# A minibinder against a HIT family protein

The target is a HIT family protein from Pseudomonadota.

Target sequence: MAGAARDCIFCAAEGRIWLANELAFATRDARPVSRGHTLVVPRRHCEDFFALRADEVAACWELIVRVRAQLAAEPAPPDGFNVGVNAGEAAGQSVPHVHVHVIPRYRGDVASPRGGVRNVVPHAHTERAAPDG

Starting binder sequence: GKSPDGKTFTVEVAIANENGDVTKVYTLTVPKKDYEKIYKAAEELKAQGQPWMRRNPKTGNLVVYLDDLEEIKKNPELAKLAKKLEKALKKQ

Predicted structure:
């Protein structure tokens, strides 16, 4: 159980810590997709988001709220956010330590933002599939 | 936003610390032609997915983030303007 912690970039705190509380910290994403793209990371090495304890989930949520509040105070604040977790290899988790993405969005940053997080599975648009049909 | 006389424009320059927090905002007045060059470059970078400038919705002013100045310098038309902004900031 402790072996993965030695090589884990989040356990080593290799990124610059922006905000923190007792059980979690926030750091700017090293490859941001938008200004303010932030990762909220529980301090304990835990690979599975769904194995977090209730107090760890609450600590992460508290930081997500603080990240939003800090970014909302900027001169040109975000117009919205996508918040999500890549839980498991099939969902694109590449670092085996839970991290929650907080992705600020700015009106016009993409041509067609409709759908939001649904777009993580590129809509193949089965030619016959109508949402209501 | 545009000044009342239409000849100069207000630009907000946001300074970020190493954590990305905006710690200081400077307000600069620039001539219309410099403003137009900044605005045009911002539209080109935004279309390329590099949002180095944004508009403050409360003031209407163009906001330039300082950590984005190196990207501005890559644009030859804006390189001189980027140096003017840096010099103006050093006087603060």
């Amino acid at each position: 159980m402790a072996g993965a912690a030695r090589d884990c970039i989040f356990c080593a705190a290799e990124g610059r810590i922006w905000l923190a509380n007792e059980l979690a910290f926030a750091t700017r994403d090293a490859r941001p997709v938008s200004r303010g793209h932030t990762l909220v990371v529980p301090r304990r090495h835990c690979e599975d988001f769904f194995a977090l304890r209730a107090d760890e989930v609450a600590a992460c949520w508290e930081l997500i709220v603080r990240v939003r509040a800090q970014l909302a105070a900027e001169p040109a604040p975000p117009d919205g956010f996508n918040v999500g977790v890549n839980a498991g290899e099939a969902a694109g988790q590449s670092v085996p330590h839970v991290h929650v993405h907080v992705i600020p969005r700015y009106r016009g940053d993409v041509a067609s933002p409709r759908g939001g997080v649904r777009n993580v599975v590129p809509h193949a648009h089965t030619e016959r599939a109508a949402p209501d049909g | 936003g545009k000044s009342p006389d239409g000849k100069t424009f207000t630009v907000e320059v946001a300074i970020a610390n190493e954590n990305g927090d905006v710690t200081k905002v400077y307000t600069l007045t620039v001539p219309k032609k410099d403003y137009e060059k900044i605005y045009k470059a911002a539209e080109e970078l935004k279309a390329q997915g590099q949002p180095w400038m944004r508009r403050n919705p409360k003031t209407g002013n163009l906001v330039v983030y300082l950590d984005d100045l190196e990207e501005i310098k890559k644009n030859p038309e804006l390189a001189k303007l980027a140096k003017k902004l840096e010099k103006a900031l050093k006087k603060q």

All structures and outcomes here are computed rather than measured, so each statement about binding is a prediction from a scored model of the interface.

## The binder strands facing target Arg35 and Glu74 to Ala76

The starting binder is the first template. A variant carrying p.Ala16Thr and p.Glu44Lys scores about level with it, and neither mutation is kept. In the binder's first strand, alanine and threonine alike only graze target Arg35, while position 44, in the first helix, makes no lasting contact. Binder Gly20 gains a backbone hydrogen bond to target Arg35, without net benefit.

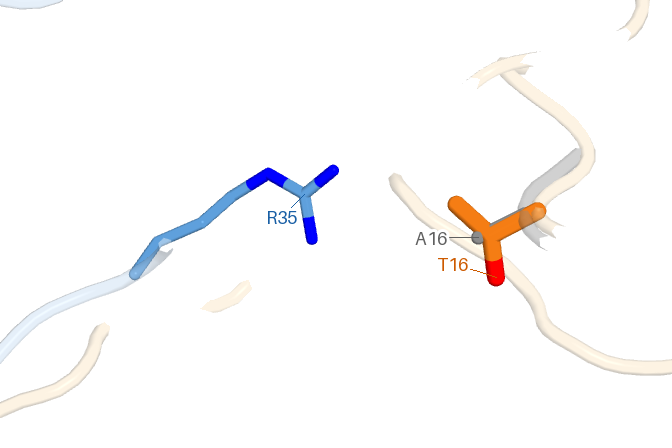
The p.Ala16Thr site, with the old side chain in gray, the new one in orange and target Arg35 in blue. Each close-up shows one of several predicted models, with close polar atoms joined by dashes; the text goes by what most predictions agree on, which may be fewer bonds.

The mutation p.Tyr65Asp, in the third strand, is expected to reduce affinity. The template's tyrosine lies against target Arg35 and hydrogen-bonds to target Glu74, whereas the variant cannot be placed reliably. Aspartate lacks the ring and would bring negative charge toward that glutamate, either of which may contribute.

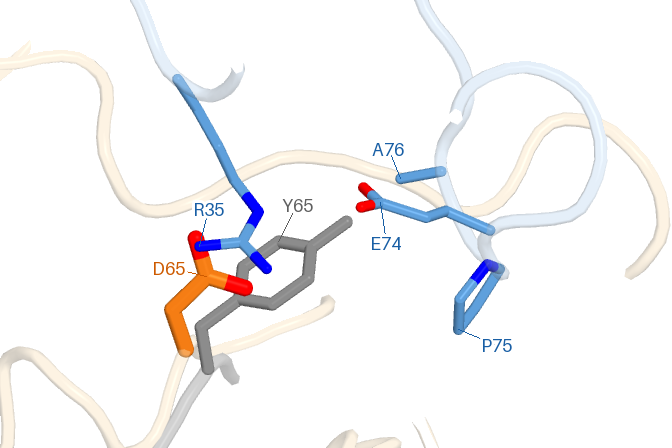
The p.Tyr65Asp variant laid onto the template's pose, with target Arg35, Glu74, Pro75 and Ala76.

In the same strand, p.Asn56Ile gives a poorer predicted binder. Asparagine rests on target Pro75, and with isoleucine the binding mode becomes uncertain. Although a hydrophobic residue can suit a proline ring, a side chain branched close to the backbone may fit badly here.

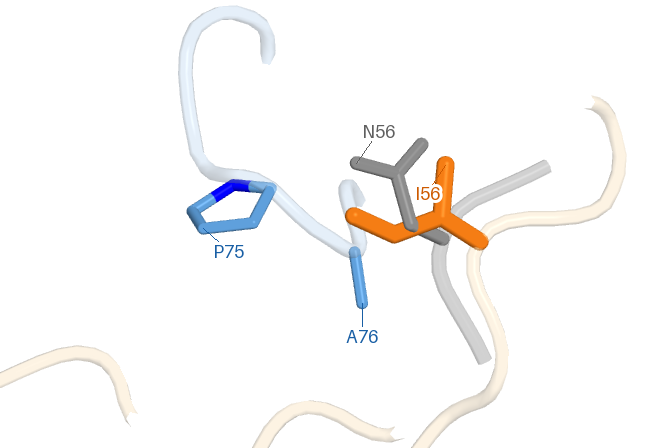
The p.Asn56Ile variant laid onto the template's pose, beside target Pro75 and Ala76.

## The binder loop near target Trp18 and the wider interface

A variant combining p.Ile15Val, p.Asn19Phe, p.Lys46Arg and p.Arg55Glu scores above the template and replaces it. Binder loop residue Asn19 touches target Trp18, and phenylalanine extends that contact to target Ile17. Binder strand position 15 has no stable partner, helix position 46 still skims target Gly108, and strand position 55 brushes target Pro75 as well as Ala76. Broader hydrophobic contact is a plausible cause, but no mutation is tested alone.

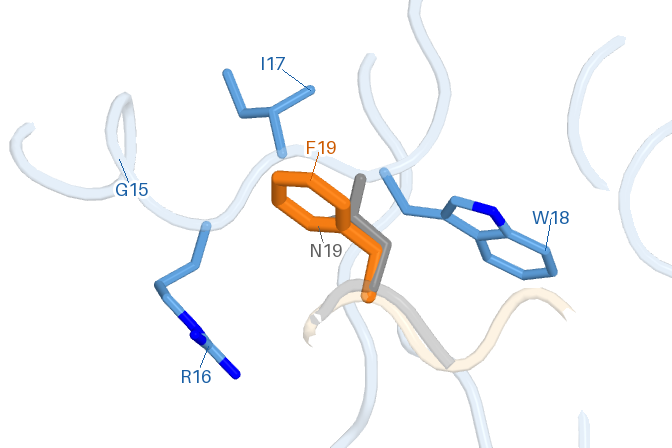
The p.Asn19Phe site with target Gly15, Arg16, Ile17 and Trp18.

Together, p.Phe19Tyr, p.Asp21Met, p.Pro51Leu and p.Arg54Glu score far below the new template. No dependable complex emerges. In the template, loop residue Asp21 hydrogen-bonds to target Trp18, and third-strand Arg54 lies against target Ala76 and Tyr106 while pairing with target Asp79. Methionine is a poor hydrogen-bond acceptor, and glutamate could turn the salt bridge into repulsion, though the loop mutations at 19 and 51 may also matter.

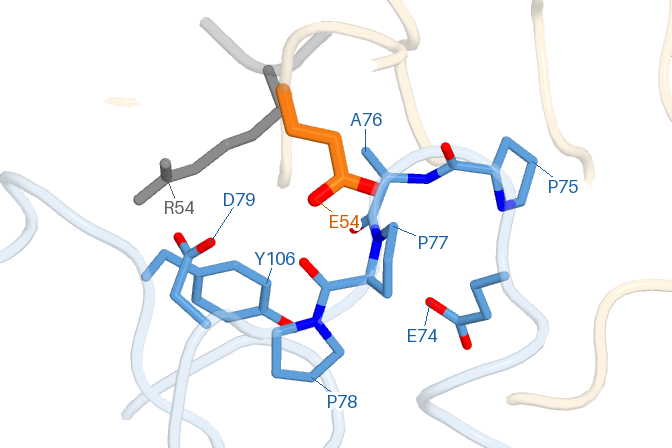
The p.Arg54Glu site, with the variant laid onto the template's pose, near target Glu74 to Asp79 and Tyr106.

The pair p.Lys37Arg and p.Trp52Leu is expected to enhance affinity greatly, and both enter the template. Neither helix position 37 nor loop position 52 holds a steady target contact, before or after. Elsewhere, binder Asp68 gains a salt bridge to target Arg35, and binder Phe19 eases away from target Trp18. An indirect adjustment of the binder's shape is possible, but the contacts do not show which mutation is responsible.

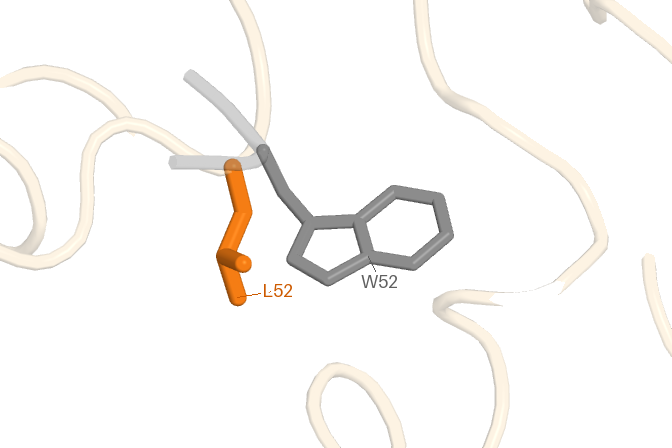
The p.Trp52Leu site, with no target residue close enough to be drawn.

With p.Tyr65Phe, the binder is inferior by the score. The ring still meets target Arg35, but the hydrogen bond to target Glu74 disappears. Because only a hydroxyl is removed, this variant is fairly direct evidence that the bond helps in the model.

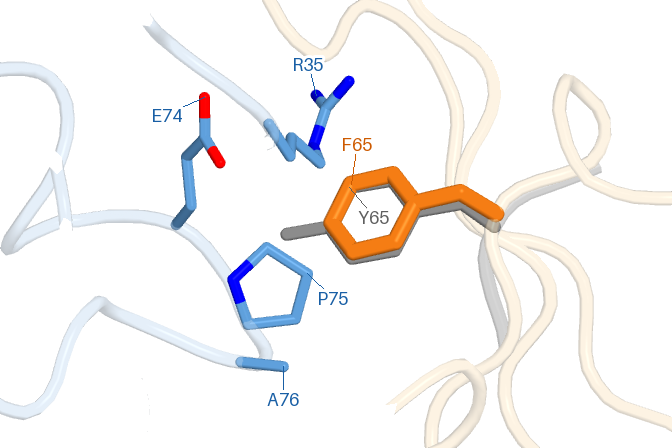
The p.Tyr65Phe site with target Arg35, Glu74, Pro75 and Ala76.

Combining p.Ala14Ile with p.Phe19Leu yields a much poorer predicted binder. In the first strand, isoleucine firms up a faint contact with target Pro75. Leucine settles against target Arg16, giving up phenylalanine's light contacts with target Ile17, Trp18 and Arg28. Binder Asp21 and Val22 also lose their packing against target Trp18 and Pro75, respectively, suggesting that one or both mutations displace the loop.

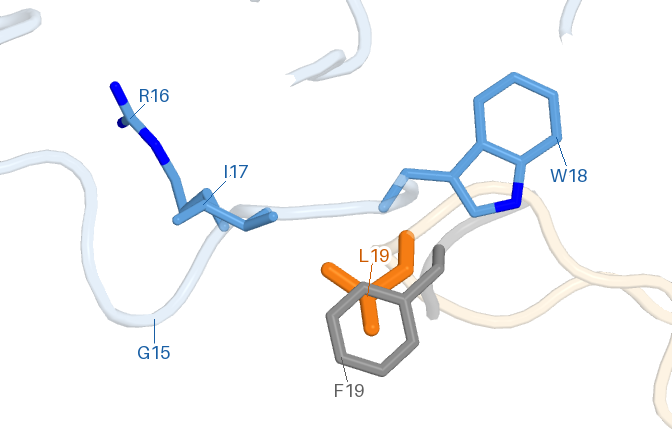
The p.Phe19Leu site with target Gly15, Arg16, Ile17 and Trp18.

A variant with p.Ala14Ile, p.Arg54Leu, p.Pro57Glu and p.Val63Met scores far below the template. Its placement is unresolved. In the template, binder Ala14 grazes target Pro75, Arg54 meets target Tyr106, Pro57 meets target Pro77, and Val63 covers target Pro75 and Ala76. Reshaping so much of this surface probably spoils its fit to the proline-rich target loop.

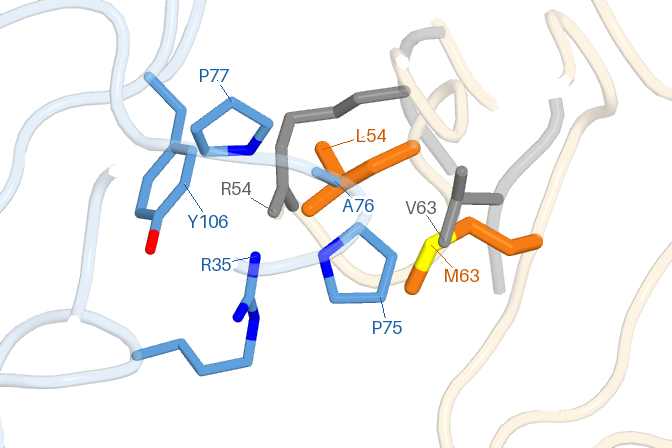
The p.Arg54Leu and p.Val63Met sites with target Arg35, Pro75, Ala76, Pro77 and Tyr106.

The loop mutation p.Gly20Met leaves predicted affinity essentially unchanged and is not retained. Glycine's backbone hydrogen bond to target Arg28 gives way to methionine packing against target Arg28 and Arg35, while binder Phe19 closes on target Ile17 and Trp18. The added packing may simply offset the lost bond.

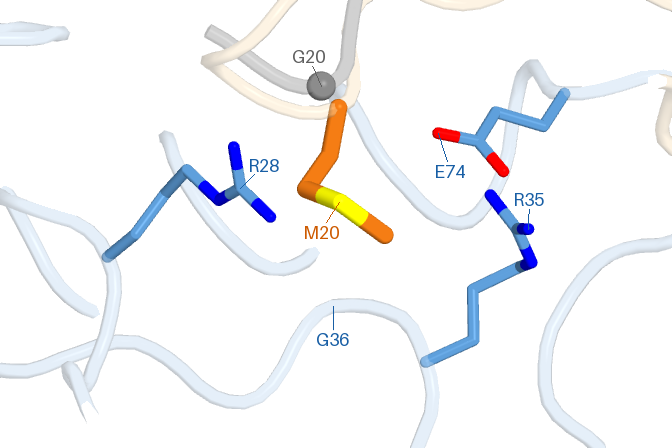
The p.Gly20Met site with target Arg28, Arg35, Gly36 and Glu74.

Introducing p.Asp21Phe and p.Asn56Thr is expected to reduce affinity sharply. The variant has no trustworthy bound arrangement. Phenylalanine cannot reproduce aspartate's hydrogen bond to target Trp18, and threonine, like isoleucine earlier, puts a β-branched side chain where asparagine meets target Pro75. Either could account for the decline.

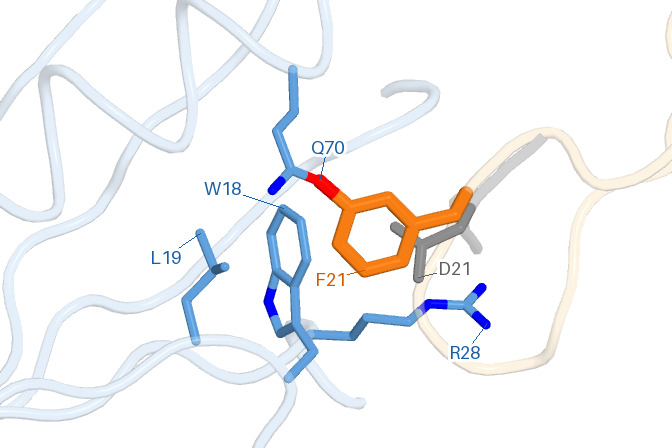
The p.Asp21Phe site with target Trp18, Leu19, Arg28 and Gln70.

## The surface around target Arg35 and Tyr106

Applied alone to the current template, p.Ala16Thr is superior by the score and is carried forward. Threonine lightly touches target Arg35 where alanine has no persistent contact, and binder Asp21 loses its packing against target Trp18. These small shifts hardly explain the gain. The earlier neutral result involves both another template and p.Glu44Lys, so the effect appears to depend on context.

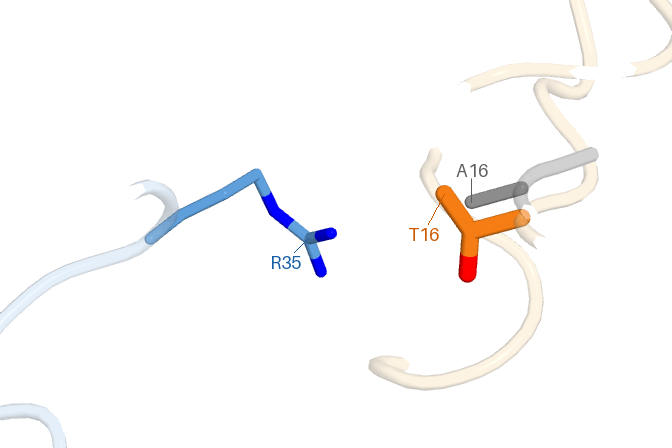
The p.Ala16Thr site beside target Arg35.

The set p.Glu18Arg, p.Asp21Asn, p.Arg54Leu and p.Val63Ile makes a far poorer predicted binder. Binder Arg18 gains a hydrogen bond to the backbone of target Gly15, and Ile63 keeps valine's contacts. However, binder Asn21 trades a salt bridge to target Arg28 for a hydrogen bond, and Leu54 preserves packing but loses arginine's bond to the backbone of target Ala76. Binder Arg46 and Pro51 also stop packing against target Arg107 and Tyr106, respectively. New contacts, including closer packing around target Trp18, apparently fail to repay these losses.

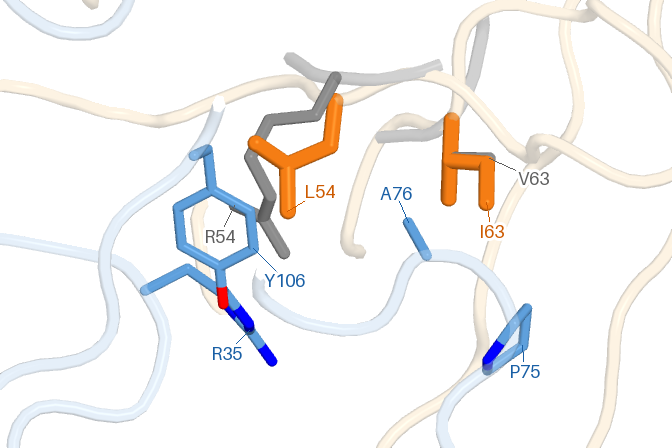
The p.Arg54Leu and p.Val63Ile sites, with the old binder laid onto the new pose, near target Arg35, Pro75, Ala76 and Tyr106.

The loop variant p.Pro51Thr scores below the template. Proline now spans target Tyr106, Gly108 and Asp109, whereas threonine reaches only the tyrosine. Among other rearrangements, binder Arg54 moves its hydrogen bond from the backbone of target Ala76 to that of target Arg107. Proline's ring may both supply contact surface and restrain the binder loop.

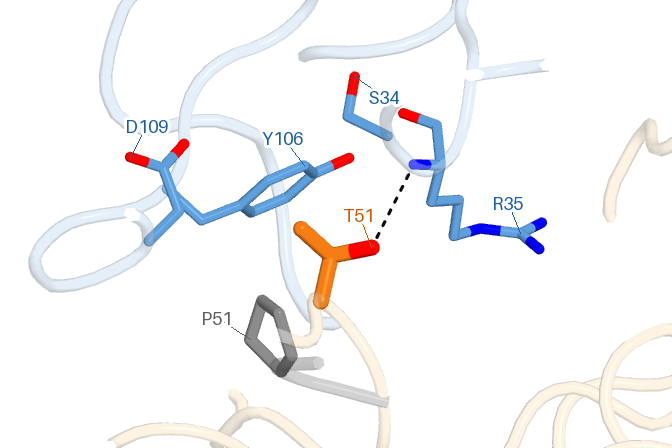
The p.Pro51Thr site, with the old binder laid onto the new pose, near target Ser34, Arg35, Tyr106 and Asp109.

A variant bearing p.Arg46His, p.Arg54Asn, p.Glu55Tyr and p.Asp67Tyr is far inferior by the score. Its position on the target is uncertain. Binder Glu55 has only glancing contacts to lose, but Arg46 lies against target Arg107 and Gly108, Arg54 spans target Ala76 and Tyr106, and Asp67, in the second helix, forms a salt bridge with target Arg35. Shortening both arginines and removing that charge plausibly undermines several parts of the interface at once.

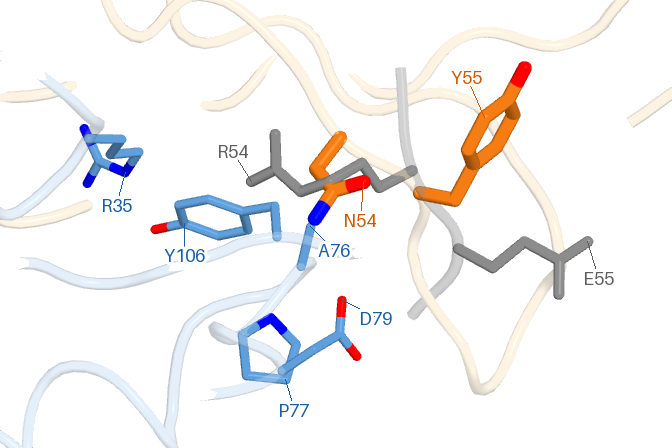
The p.Arg54Asn and p.Glu55Tyr sites with target Arg35, Ala76, Pro77, Asp79 and Tyr106.

## Binder loops in and around the interface

The mutation p.Pro31Ser gives a better predicted binder, which becomes the template. Neither residue at this loop position steadily touches the target, but binder Val25, in the second strand, now meets target Pro75. Releasing proline's backbone constraint may let that strand settle closer.

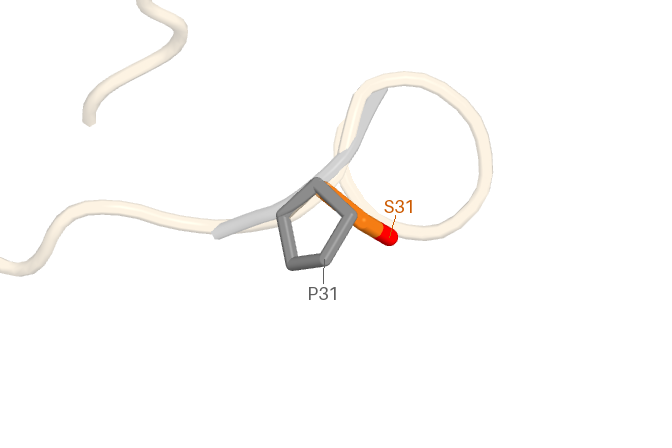
The p.Pro31Ser site, with no target residue near enough to appear.

In another loop, p.Pro57Val is expected to reduce affinity. Valine keeps the contact with target Pro77 and adds a hydrogen bond between its backbone and that of target Pro75. Yet binder Val25 loses its packing on target Pro75, and binder Arg46 loses both packing and a hydrogen bond at target Arg107. The local gain seems to come at the expense of the wider fit.

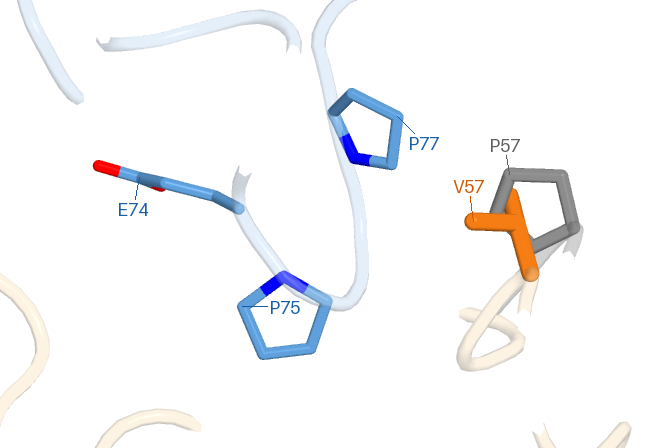
The p.Pro57Val site with target Glu74, Pro75 and Pro77.

The loop variant p.Gly49Lys scores far below the template. Glycine only skims target Gly108 and Asp109, while lysine reaches target Val110 and Ala111. Meanwhile, binder Arg46 loses its hydrogen bond to the backbone of target Arg107, and binder Pro51 its packing against target Tyr106. Added bulk, or the loss of glycine's backbone freedom, may unseat this region.

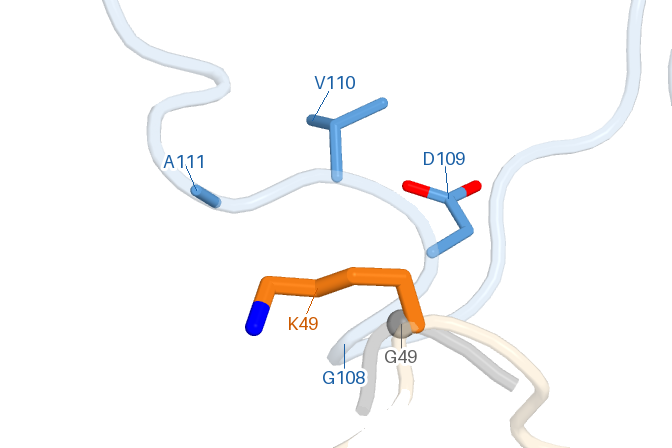
The p.Gly49Lys site with target Gly108, Asp109, Val110 and Ala111.

## The interface as a whole

The best design is the template established by p.Pro31Ser, which also carries p.Ile15Val, p.Ala16Thr, p.Asn19Phe, p.Lys37Arg, p.Lys46Arg, p.Trp52Leu and p.Arg55Glu. It scores far above the starting binder, and its interface is modelled with confidence.

Final binder sequence: GKSPDGKTFTVEVAVTNEFGDVTKVYTLTVSKKDYERIYKAAEELRAQGQPLMRENPKTGNLVVYLDDLEEIKKNPELAKLAKKLEKALKKQ

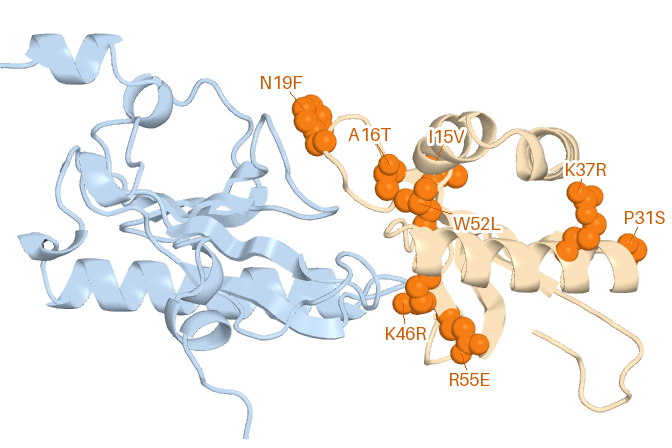
The final complex, with the target in pale blue, the binder in pale orange and side chains that differ from the start as orange spheres.

The predictions favor a binder that fits the target's Glu74 to Pro77 loop with compact side chains, here Val22, Val25, Asn56, Pro57 and Val63. At binder position 65 they favor tyrosine, whose ring meets target Arg35 and whose hydroxyl reaches target Glu74. Acidic residues at binder positions 67 and 68 complement the same arginine.

Along target Tyr106 to Asp109, the preferred binder has glycine at 49, proline at 51 and arginines at 46 and 54. These arginines pack against the target and hydrogen-bond to its backbone despite nearby positive charge. Every variant replacing Arg54 scores far lower, although none isolates it.

The predictions disfavor β-branched residues at binder position 56, replacement of the interface prolines, lysine at 49 and, less certainly, loss of aspartate at 21. They can reward changes with little or no direct contact, as at positions 16 and 31, and they argue against new contacts that loosen the hold on target Tyr106 and Arg107.